User: The target is bacterial large ribosomal subunit protein uL29.

Target sequence: MKMHEINELSLDELKLQLEDTKEELANLRYQKALGQLNNPLRLRIVRREIARLNTVFHEYEIGIRKRPGEVQEEK

Starting antibody Fv: VH: EVQLVESGGGLVQPGRSLRLSCAASGFDISSYGMHWARQVPGKGLEWVSGINSNEGTTEYADSVKGRFAMSRDNAKNSLYLEMNSLRTEDTALYYCAKGRPRLSPTRYGGMDVWGQGTTVTVSS VL: DIQMTQSPSSLSASVGDRVTITCRASQSIKGYLSWYQQKPGKAPKLLINSASSLQSGVPPWFSGSGSGTDFTLTISSLQPEDFATYYCQQFKSTPATFGQGTKVEIK

Modelled complex:
């Protein structure tokens, strides 16, 4: 997911996608532990996506990122 | 300005084929999941097909699987639906729509931009 | 396939009423549910994505809740422009099925 796509999503949408991606990571780690991981590149991709989303959530927590459209749309 | 415009609807006889087009502007069609949906006037919405943003993998509702083929042309920023072996129950208003971004590009997001639709009538 | 069942199929309400529409999935869809509003002769409009995320330009008297299999769209004070048909749709898995719709009519 590109940064402009992440900027389009609301916090609630990002939370749902982060939880889904963490579940995928857990499943991939389990497969690796059993020697059944078919696509090790997918593990790397999923880790990178989670790190990116965690950075975005941290930016929301410290106030340097605002929720898309909500402040500007309430005129 | 994000916009979708469908075209190619019309009156056709059962068993014939028709090709719908959807021209997108204001966004890159390859960056989002895209959808076709249909609606019989006065009835509910039915999801018809989708194409994911990354690999271009297509999925279909059971009612059209094997008869319809969805594709896109990124150079023209356009979406297509080839409808073969048309039946009277395929008569509907057909919409194209853009999906919201998803973290996994093999999944679809909610349909946030819709066209105005193009009417397909399958009648003998 | 995941079936989506809306309730009620139709309802009559007055301006100012609190309206609640429910949607039940045949299996867990987590939060992958959207709500749409459709007025006669118009394309559907996305109101809520991911169960609870209010879309830009949607009035604040709309809200969504739920997770798993049971979801609710609430209109806290029905306005004249809110008489329409409402649909839920799941995006957990393909086919991305719609509910059958709920028609909200003036009493």
């Amino acid at each position: 997911m590109k940064m402009h796509e992440i900027n389009e999503l609301s916090l609630d949408e990002l939370k749902l996608q982060l939880e889904d991606t963490k579940e995928e990571l857990a499943n991939l780690r389990y497969q690796k532990a059993l020697g059944q991981l078919n696509n090790p590149l997918r593990l790397r991709i999923v880790r990178r996506e989670i790190a990116r989303l965690n950075t975005v959530f941290h930016e929301y927590e410290i106030g340097i990122r605002k929720r898309p459209g909500e402040v500007q749309e309430e005129k | 300005e994000v916009q979708l415009v469908e075209s190619g609807g019309g009156l056709v006889q059962p068993g014939r084929s028709l090709r719908l087009s959807c021209a997108a502007s204001g966004f890159d069609i390859s960056s989002y999941g895209m959808h076709w949906a249909r609606q019989v006037p006065g009835k509910g919405l039915e999801w018809v097909s989708g194409i994911n943003s990354n690999e271009g993998t297509t999925e279909y509702a059971d009612s059209v699987k094997g008869r319809f083929a969805m594709s896109r042309d990124n150079a023209k920023n356009s979406l297509y639906l080839e409808m073969n072996s048309l039946r009277t129950e395929d008569t509907a208003l057909y919409y194209c729509a853009k999906g919201r971004p998803r973290l996994s590009p093999t999944r679809y997001g909610g349909m946030d931009v819709w066209g105005q639709g193009t009417t397909v009538t399958v009648s003998s | 396939d995941i079936q989506m069942t809306q309730s009620p199929s139709s309802l009559s309400a007055s301006v100012g009423d609190r309206v609640t529409i429910t949607c039940r999935a045949s299996q867990s869809i987590k939060g992958y549910l959207s709500w749409y509003q459709q007025k006669p002769g118009k394309a559907p409009k996305l109101l809520i994505n991911s169960a609870s995320s209010l879309q830009s330009g949607v009035p604040p008297w709309f809200s969504g809740s739920g997770s798993g299999t049971d979801f609710t769209l609430t209109i806290s004070s029905l306005q004249p422009e809110d008489f329409a048909t409402y649909y839920c749709q799941q995006f957990k898995s393909t086919p991305a099925t719609f509910g059958q719709g709920t028609k909200v009519e003036i009493k």

The structures and binding changes discussed here are computational predictions, not observations.

Numbering each chain sequentially, with H: for heavy, L: for light and no prefix for the target, what happens with H:P101T, L:K30Y, L:Y32M and L:S56H?

Advisor: Predicted binding is far weaker, so the start remains the running best. Originally, H:P101 rests against E5, E8 and L9, L:K30 forms salt bridges with D20 and E23, and L:Y32 hydrogen-bonds to D20, while L:S56 has no lasting contact. The edited design cannot be placed reliably, but removing partners for those acidic residues plausibly hurts.

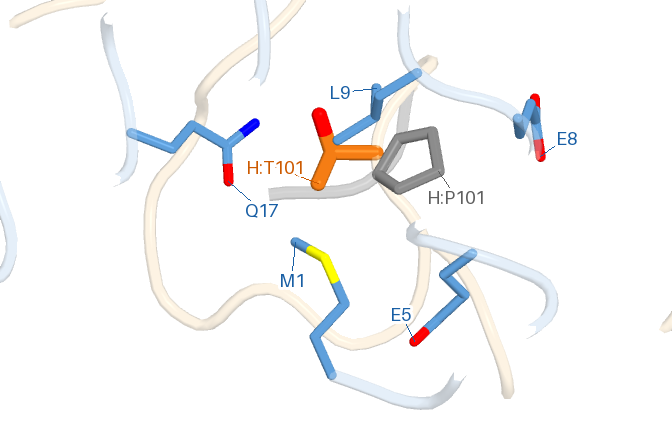
H:P101T overlaid on the earlier pose near E5, E8 and L9, with the old side chain gray, the new one orange and target residues blue. Throughout, dashed lines are the polar contacts of just the one model drawn; the text follows the consensus of the predictions, so the two can differ.

User: What about L:Y32F with L:S50R?

Advisor: This design comes out far behind the start in the prediction. Phenylalanine lacks the hydroxyl that L:Y32 offers D20, and arginine may be too bulky where L:S50 meets E13, despite its complementary charge. Without a dependable pose, both explanations are tentative.

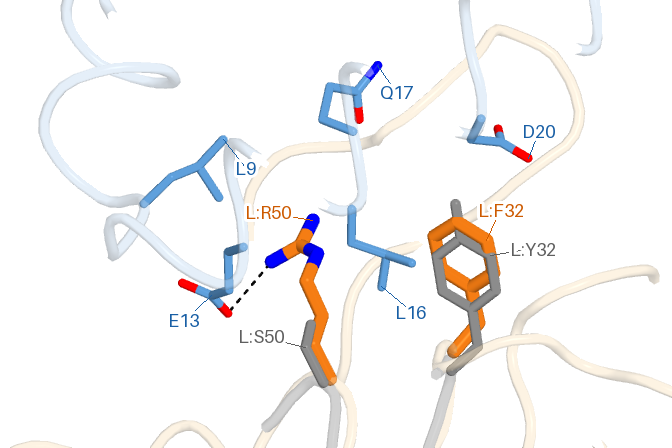
L:Y32F and L:S50R with E13, L16 and D20.

User: And H:L103K with L:S53Q?

Advisor: It is expected to be a weaker binder than the start. H:L103, in CDR-H3, nestles among M1, Q17, E49 and L53, while L:S53 hydrogen-bonds to S10. The new arrangement is uncertain, though burying a charge in that partly nonpolar pocket could be costly.

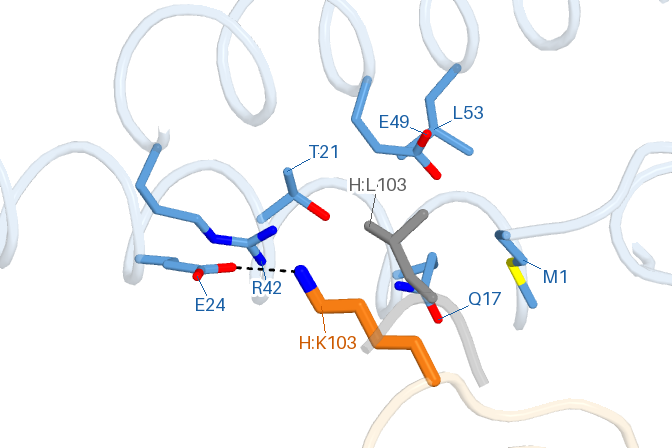
H:L103K with M1, Q17, E49 and L53.

User: How do H:L103I and H:T106D fare?

Advisor: The pair is computed to be favorable and gives the new running best. H:I103 keeps leucine's neighbors and its backbone hydrogen bond to Q17, and neither residue at H:106 engages the target consistently. Isoleucine may fit more snugly, but the contacts don't explain the gain.

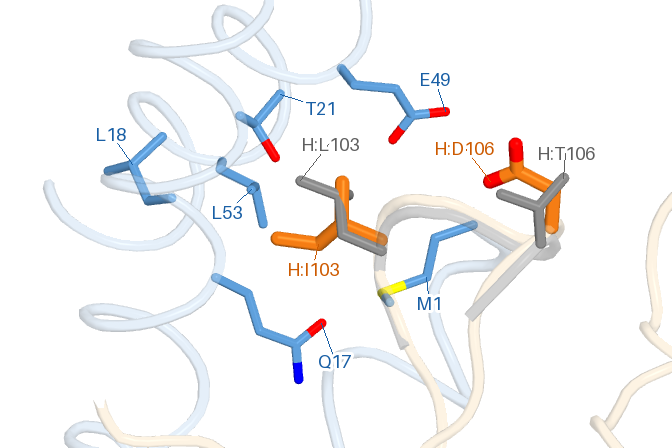
H:L103I and H:T106D with M1, Q17, E49 and L53.

User: Suppose H:I29V and H:S104L are added.

Advisor: Predicted binding is stronger, and both edits carry forward. Where serine only grazed R42, H:L104 lies against T21, V46 and E49, probably burying more of the helical surface. H:29, in CDR-H1, has no regular target partner either way. Elsewhere, H:I103 reaches L18, and salt bridges join H:D106 to R42 and H:R107 to E24, although the H:P101 backbone loses its hydrogen bond to Q17.

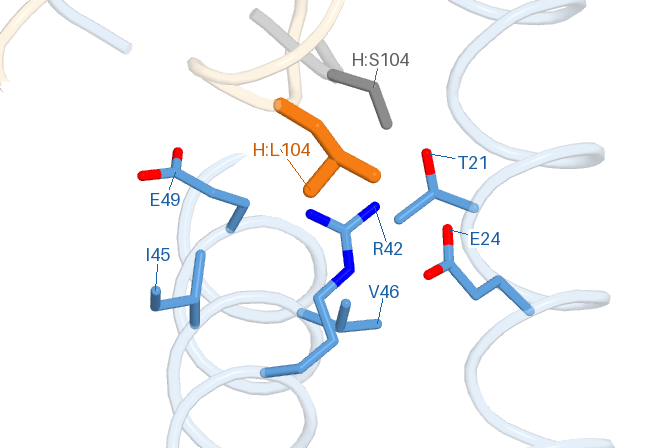
H:S104L with T21, R42, V46 and E49.

User: What do H:Y32R, H:N52T, H:R102V and H:R107K do?

Advisor: They make a better predicted binder, which becomes the running best. In CDR-H1, tyrosine's hydrogen bond to E8 gives way to salt bridges from H:R32 to E5 and E8. That charge match may outweigh the losses: H:V102 gives up arginine's hydrogen bond to Q17, and H:K107 loses the E24 bridge while staying near the like-charged R42. H:52, in CDR-H2, stays out of contact. No single edit can be credited.

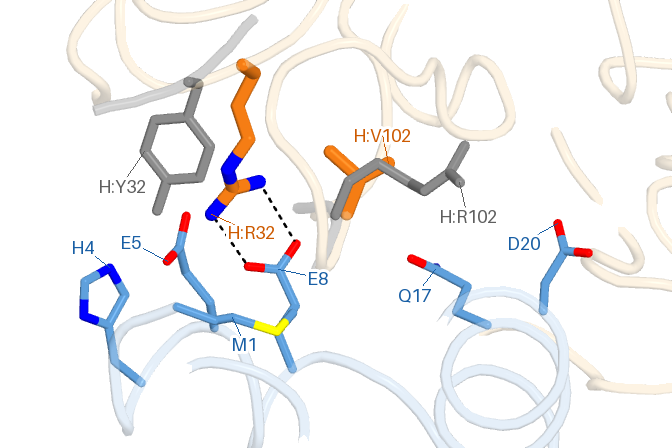
H:Y32R and H:R102V with E5, E8 and Q17.

User: What follows from H:L104P and H:D106N?

Advisor: The combination is computed to be strongly unfavorable, so neither is kept. Proline merely brushes T21 and R42, whereas leucine covered T21 and V46, and neutral asparagine cannot keep the salt bridge to R42. H:I103 also loses L18 and E49, suggesting that the disturbance spreads along the loop.

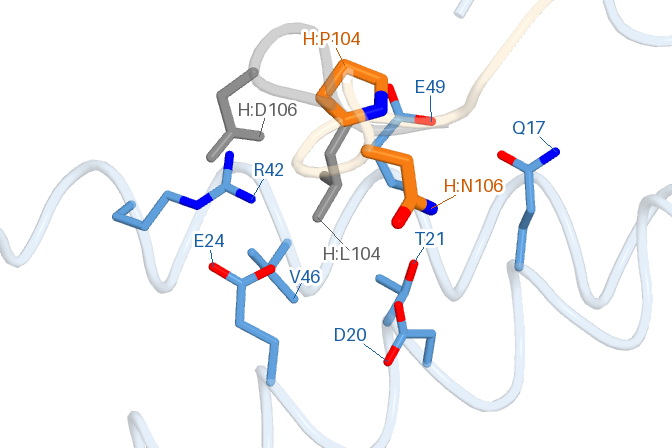
H:L104P and H:D106N with T21, R42 and V46.

User: How about L:S52T and L:S93N?

Advisor: Predicted binding is about the same, and the running best stands. Either residue at L:52 only skims D12, and L:93, in CDR-L3, finds no consistent partner. Mild polar swaps seem to matter little at this periphery.

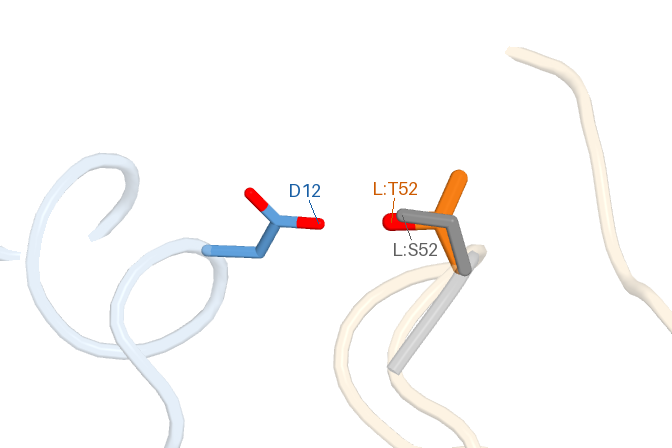
L:S52T with D12.

User: And H:L104F with L:S53K?

Advisor: This is a much poorer predicted binder than the running best. H:F104 touches T21 and E49 but not V46, and H:I103 loses L18 and E49, perhaps because the ring crowds the loop. L:K53 stays against S10 and E13 but lacks serine's hydrogen bonds to them. A new bond from L:S50 to E13 apparently fails to compensate.

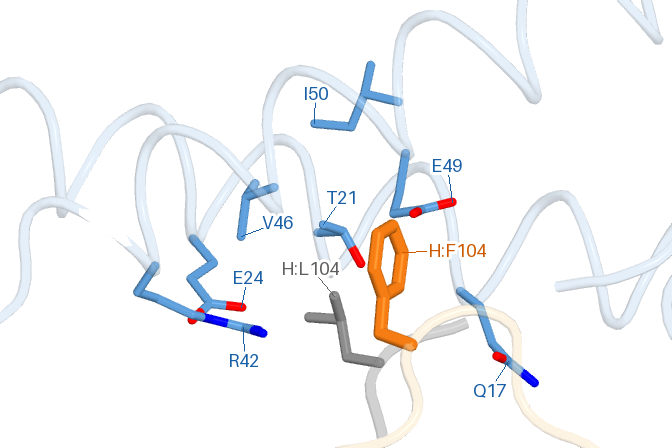
H:L104F with T21, V46 and E49.

User: What happens with H:P101Y and H:I103Q?

Advisor: The design falls far behind the running best in the prediction. The pose shifts, H:Y101 retains only L9 of proline's partners, and H:Q103 has no lasting hold on the pocket isoleucine filled. The bridges from H:R32 to E5 and H:K98 to E8 also disappear. This stretch of CDR-H3 probably positions the wider interface.

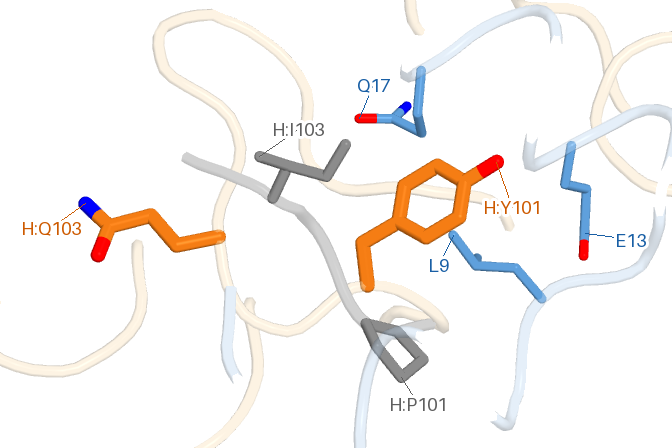
H:P101Y and H:I103Q with L9, E13 and Q17, the old binder overlaid on the new pose.

User: What about H:V102G with H:I103L?

Advisor: Predicted binding is weaker, leaving the running best unchanged. Leucine occupies the same pocket but trades L18 for T21, and H:L104 regains E49. Glycine, like valine, makes only glancing contact with M1 and Q17. The cost could come from a floppier loop, a poorer pocket fit, or both.

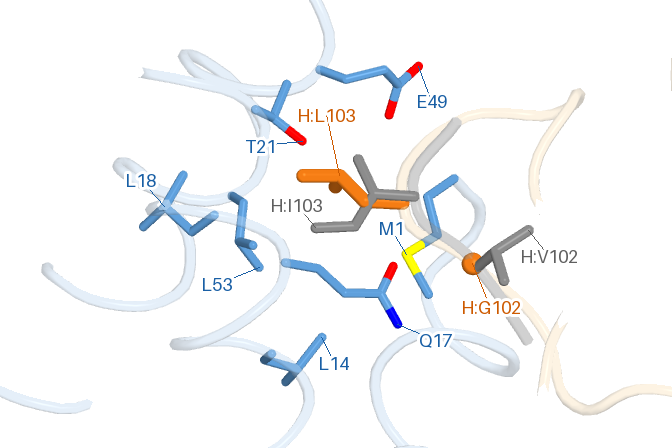
H:V102G and H:I103L with M1, Q17, L18 and T21.

User: And H:V102S with H:I103T?

Advisor: It is expected to be a far weaker binder than the running best. H:102 remains marginal. Threonine is branched like isoleucine but smaller and polar, and it adds a hydrogen bond to Q17 while losing L18 and E49. H:L104 also leaves T21, and H:K98 loses its bridge to E8. The added bond seems a poor substitute for nonpolar bulk.

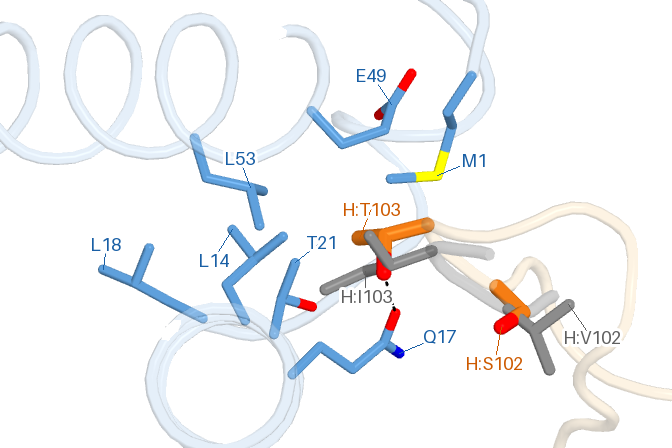
H:V102S and H:I103T with Q17, L18, E49 and L53.

User: How does a design with H:P101A and H:L104I compare?

Advisor: Its predicted binding is much weaker than that of the running best. Alanine keeps E5 and L9 but loses E8 and the backbone hydrogen bond to Q17, which is present again in the running best. H:I104 reaches T21 but not V46. Nonpolar character alone appears insufficient, and proline's rigidity or leucine's shape may matter too.

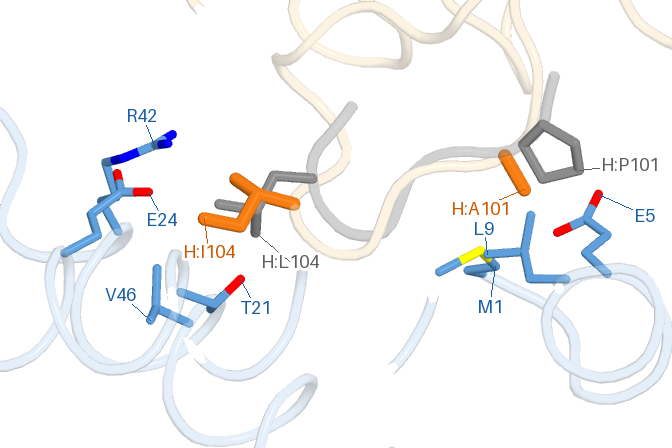
H:P101A and H:L104I with E5, L9, T21 and V46.

User: What do H:V102T and L:K92R change?

Advisor: The design comes out roughly level in the prediction, and neither edit is adopted. H:T102 brushes M1 and Q17 as valine did. L:R92 forms a salt bridge to D20 where lysine had no regular partner, but the cost of shedding water may offset that attraction.

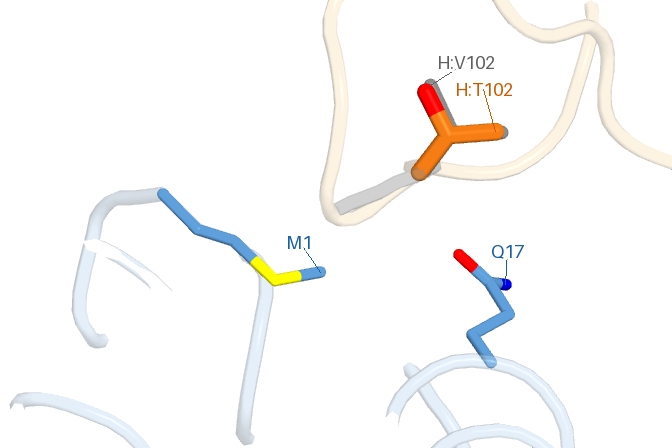
H:V102T with M1 and Q17.

User: What about H:R32S, H:I103P, L:Y32F and L:N49W?

Advisor: Together they are computed to be highly unfavorable, and all are dropped. H:S32 loses the bridges to E5 and E8. H:P103 loses L18, E49 and the backbone hydrogen bond to Q17, consistent with proline having no amide hydrogen. L:F32 and the framework residue L:W49 still touch D20 and E13, respectively, but no longer hydrogen-bond to them. Any of these losses could contribute.

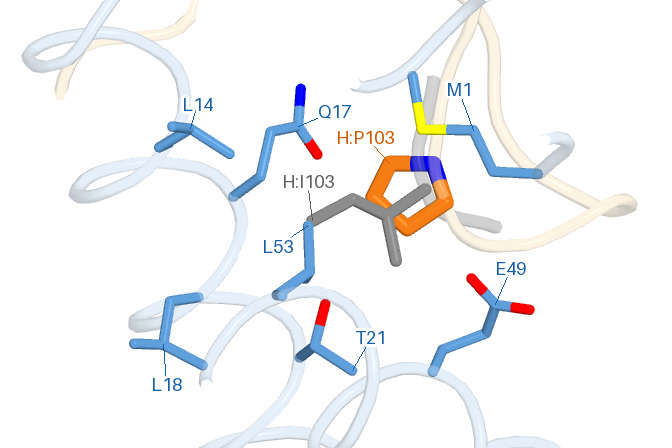
H:I103P with Q17, L18, E49 and L53.

User: And H:I103H with L:S53R?

Advisor: That gives a far poorer predicted binder than the running best. Histidine adds hydrogen bonds to Q17 and T21 but loses L18 and E49, again suggesting that polar bonds cannot replace a close nonpolar fit. L:R53 forfeits serine's hydrogen bonds to S10 and E13 and approaches R67, which may repel it.

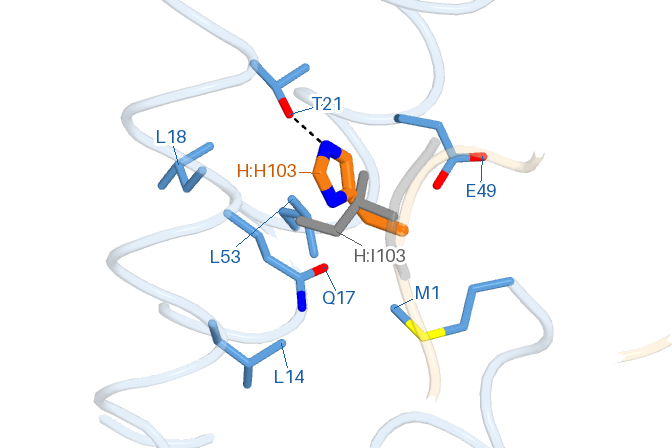
H:I103H with Q17, L18, T21 and E49.

User: Which design is best overall, and what does this target want?

Advisor: The best carries H:I29V, H:Y32R, H:N52T, H:R102V, H:L103I, H:S104L, H:T106D and H:R107K, with the light chain unchanged. It is expected to be a far stronger binder than the start, with moderate confidence in the modelled interface.

Its sequence: VH: EVQLVESGGGLVQPGRSLRLSCAASGFDVSSRGMHWARQVPGKGLEWVSGITSNEGTTEYADSVKGRFAMSRDNAKNSLYLEMNSLRTEDTALYYCAKGRPVILPDKYGGMDVWGQGTTVTVSS VL: DIQMTQSPSSLSASVGDRVTITCRASQSIKGYLSWYQQKPGKAPKLLINSASSLQSGVPPWFSGSGSGTDFTLTISSLQPEDFATYYCQQFKSTPATFGQGTKVEIK

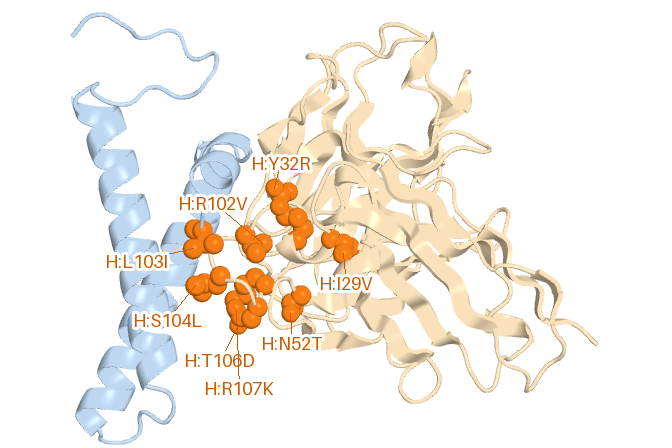
The whole final complex, with the target pale blue, the binder pale orange and side chains that differ from the start as orange spheres.

The predictions favor a nonpolar CDR-H3 core: proline at H:101 against E5, E8 and L9, isoleucine at H:103 among M1, Q17, L18, E49 and L53, and leucine at H:104 over T21 and V46, with backbone hydrogen bonds to Q17.

Around it, they favor complementary charges: H:R32, H:K98 and H:R100 facing the E5, E8 and E13 patch, L:K30 facing D20 and E23, and H:D106 facing R42. L:Y32, L:N49 and L:S53 supply hydrogen bonds, while H:102, L:52, L:92 and L:93 appear to tolerate conservative swaps.

Because the edits come in groups, these preferences are inferences. They argue against polar residues or proline at H:103, replacing H:P101 or H:L104, removing the L:Y32 hydroxyl, and placing long positive side chains at L:50 or L:53, however acidic the nearby surface looks.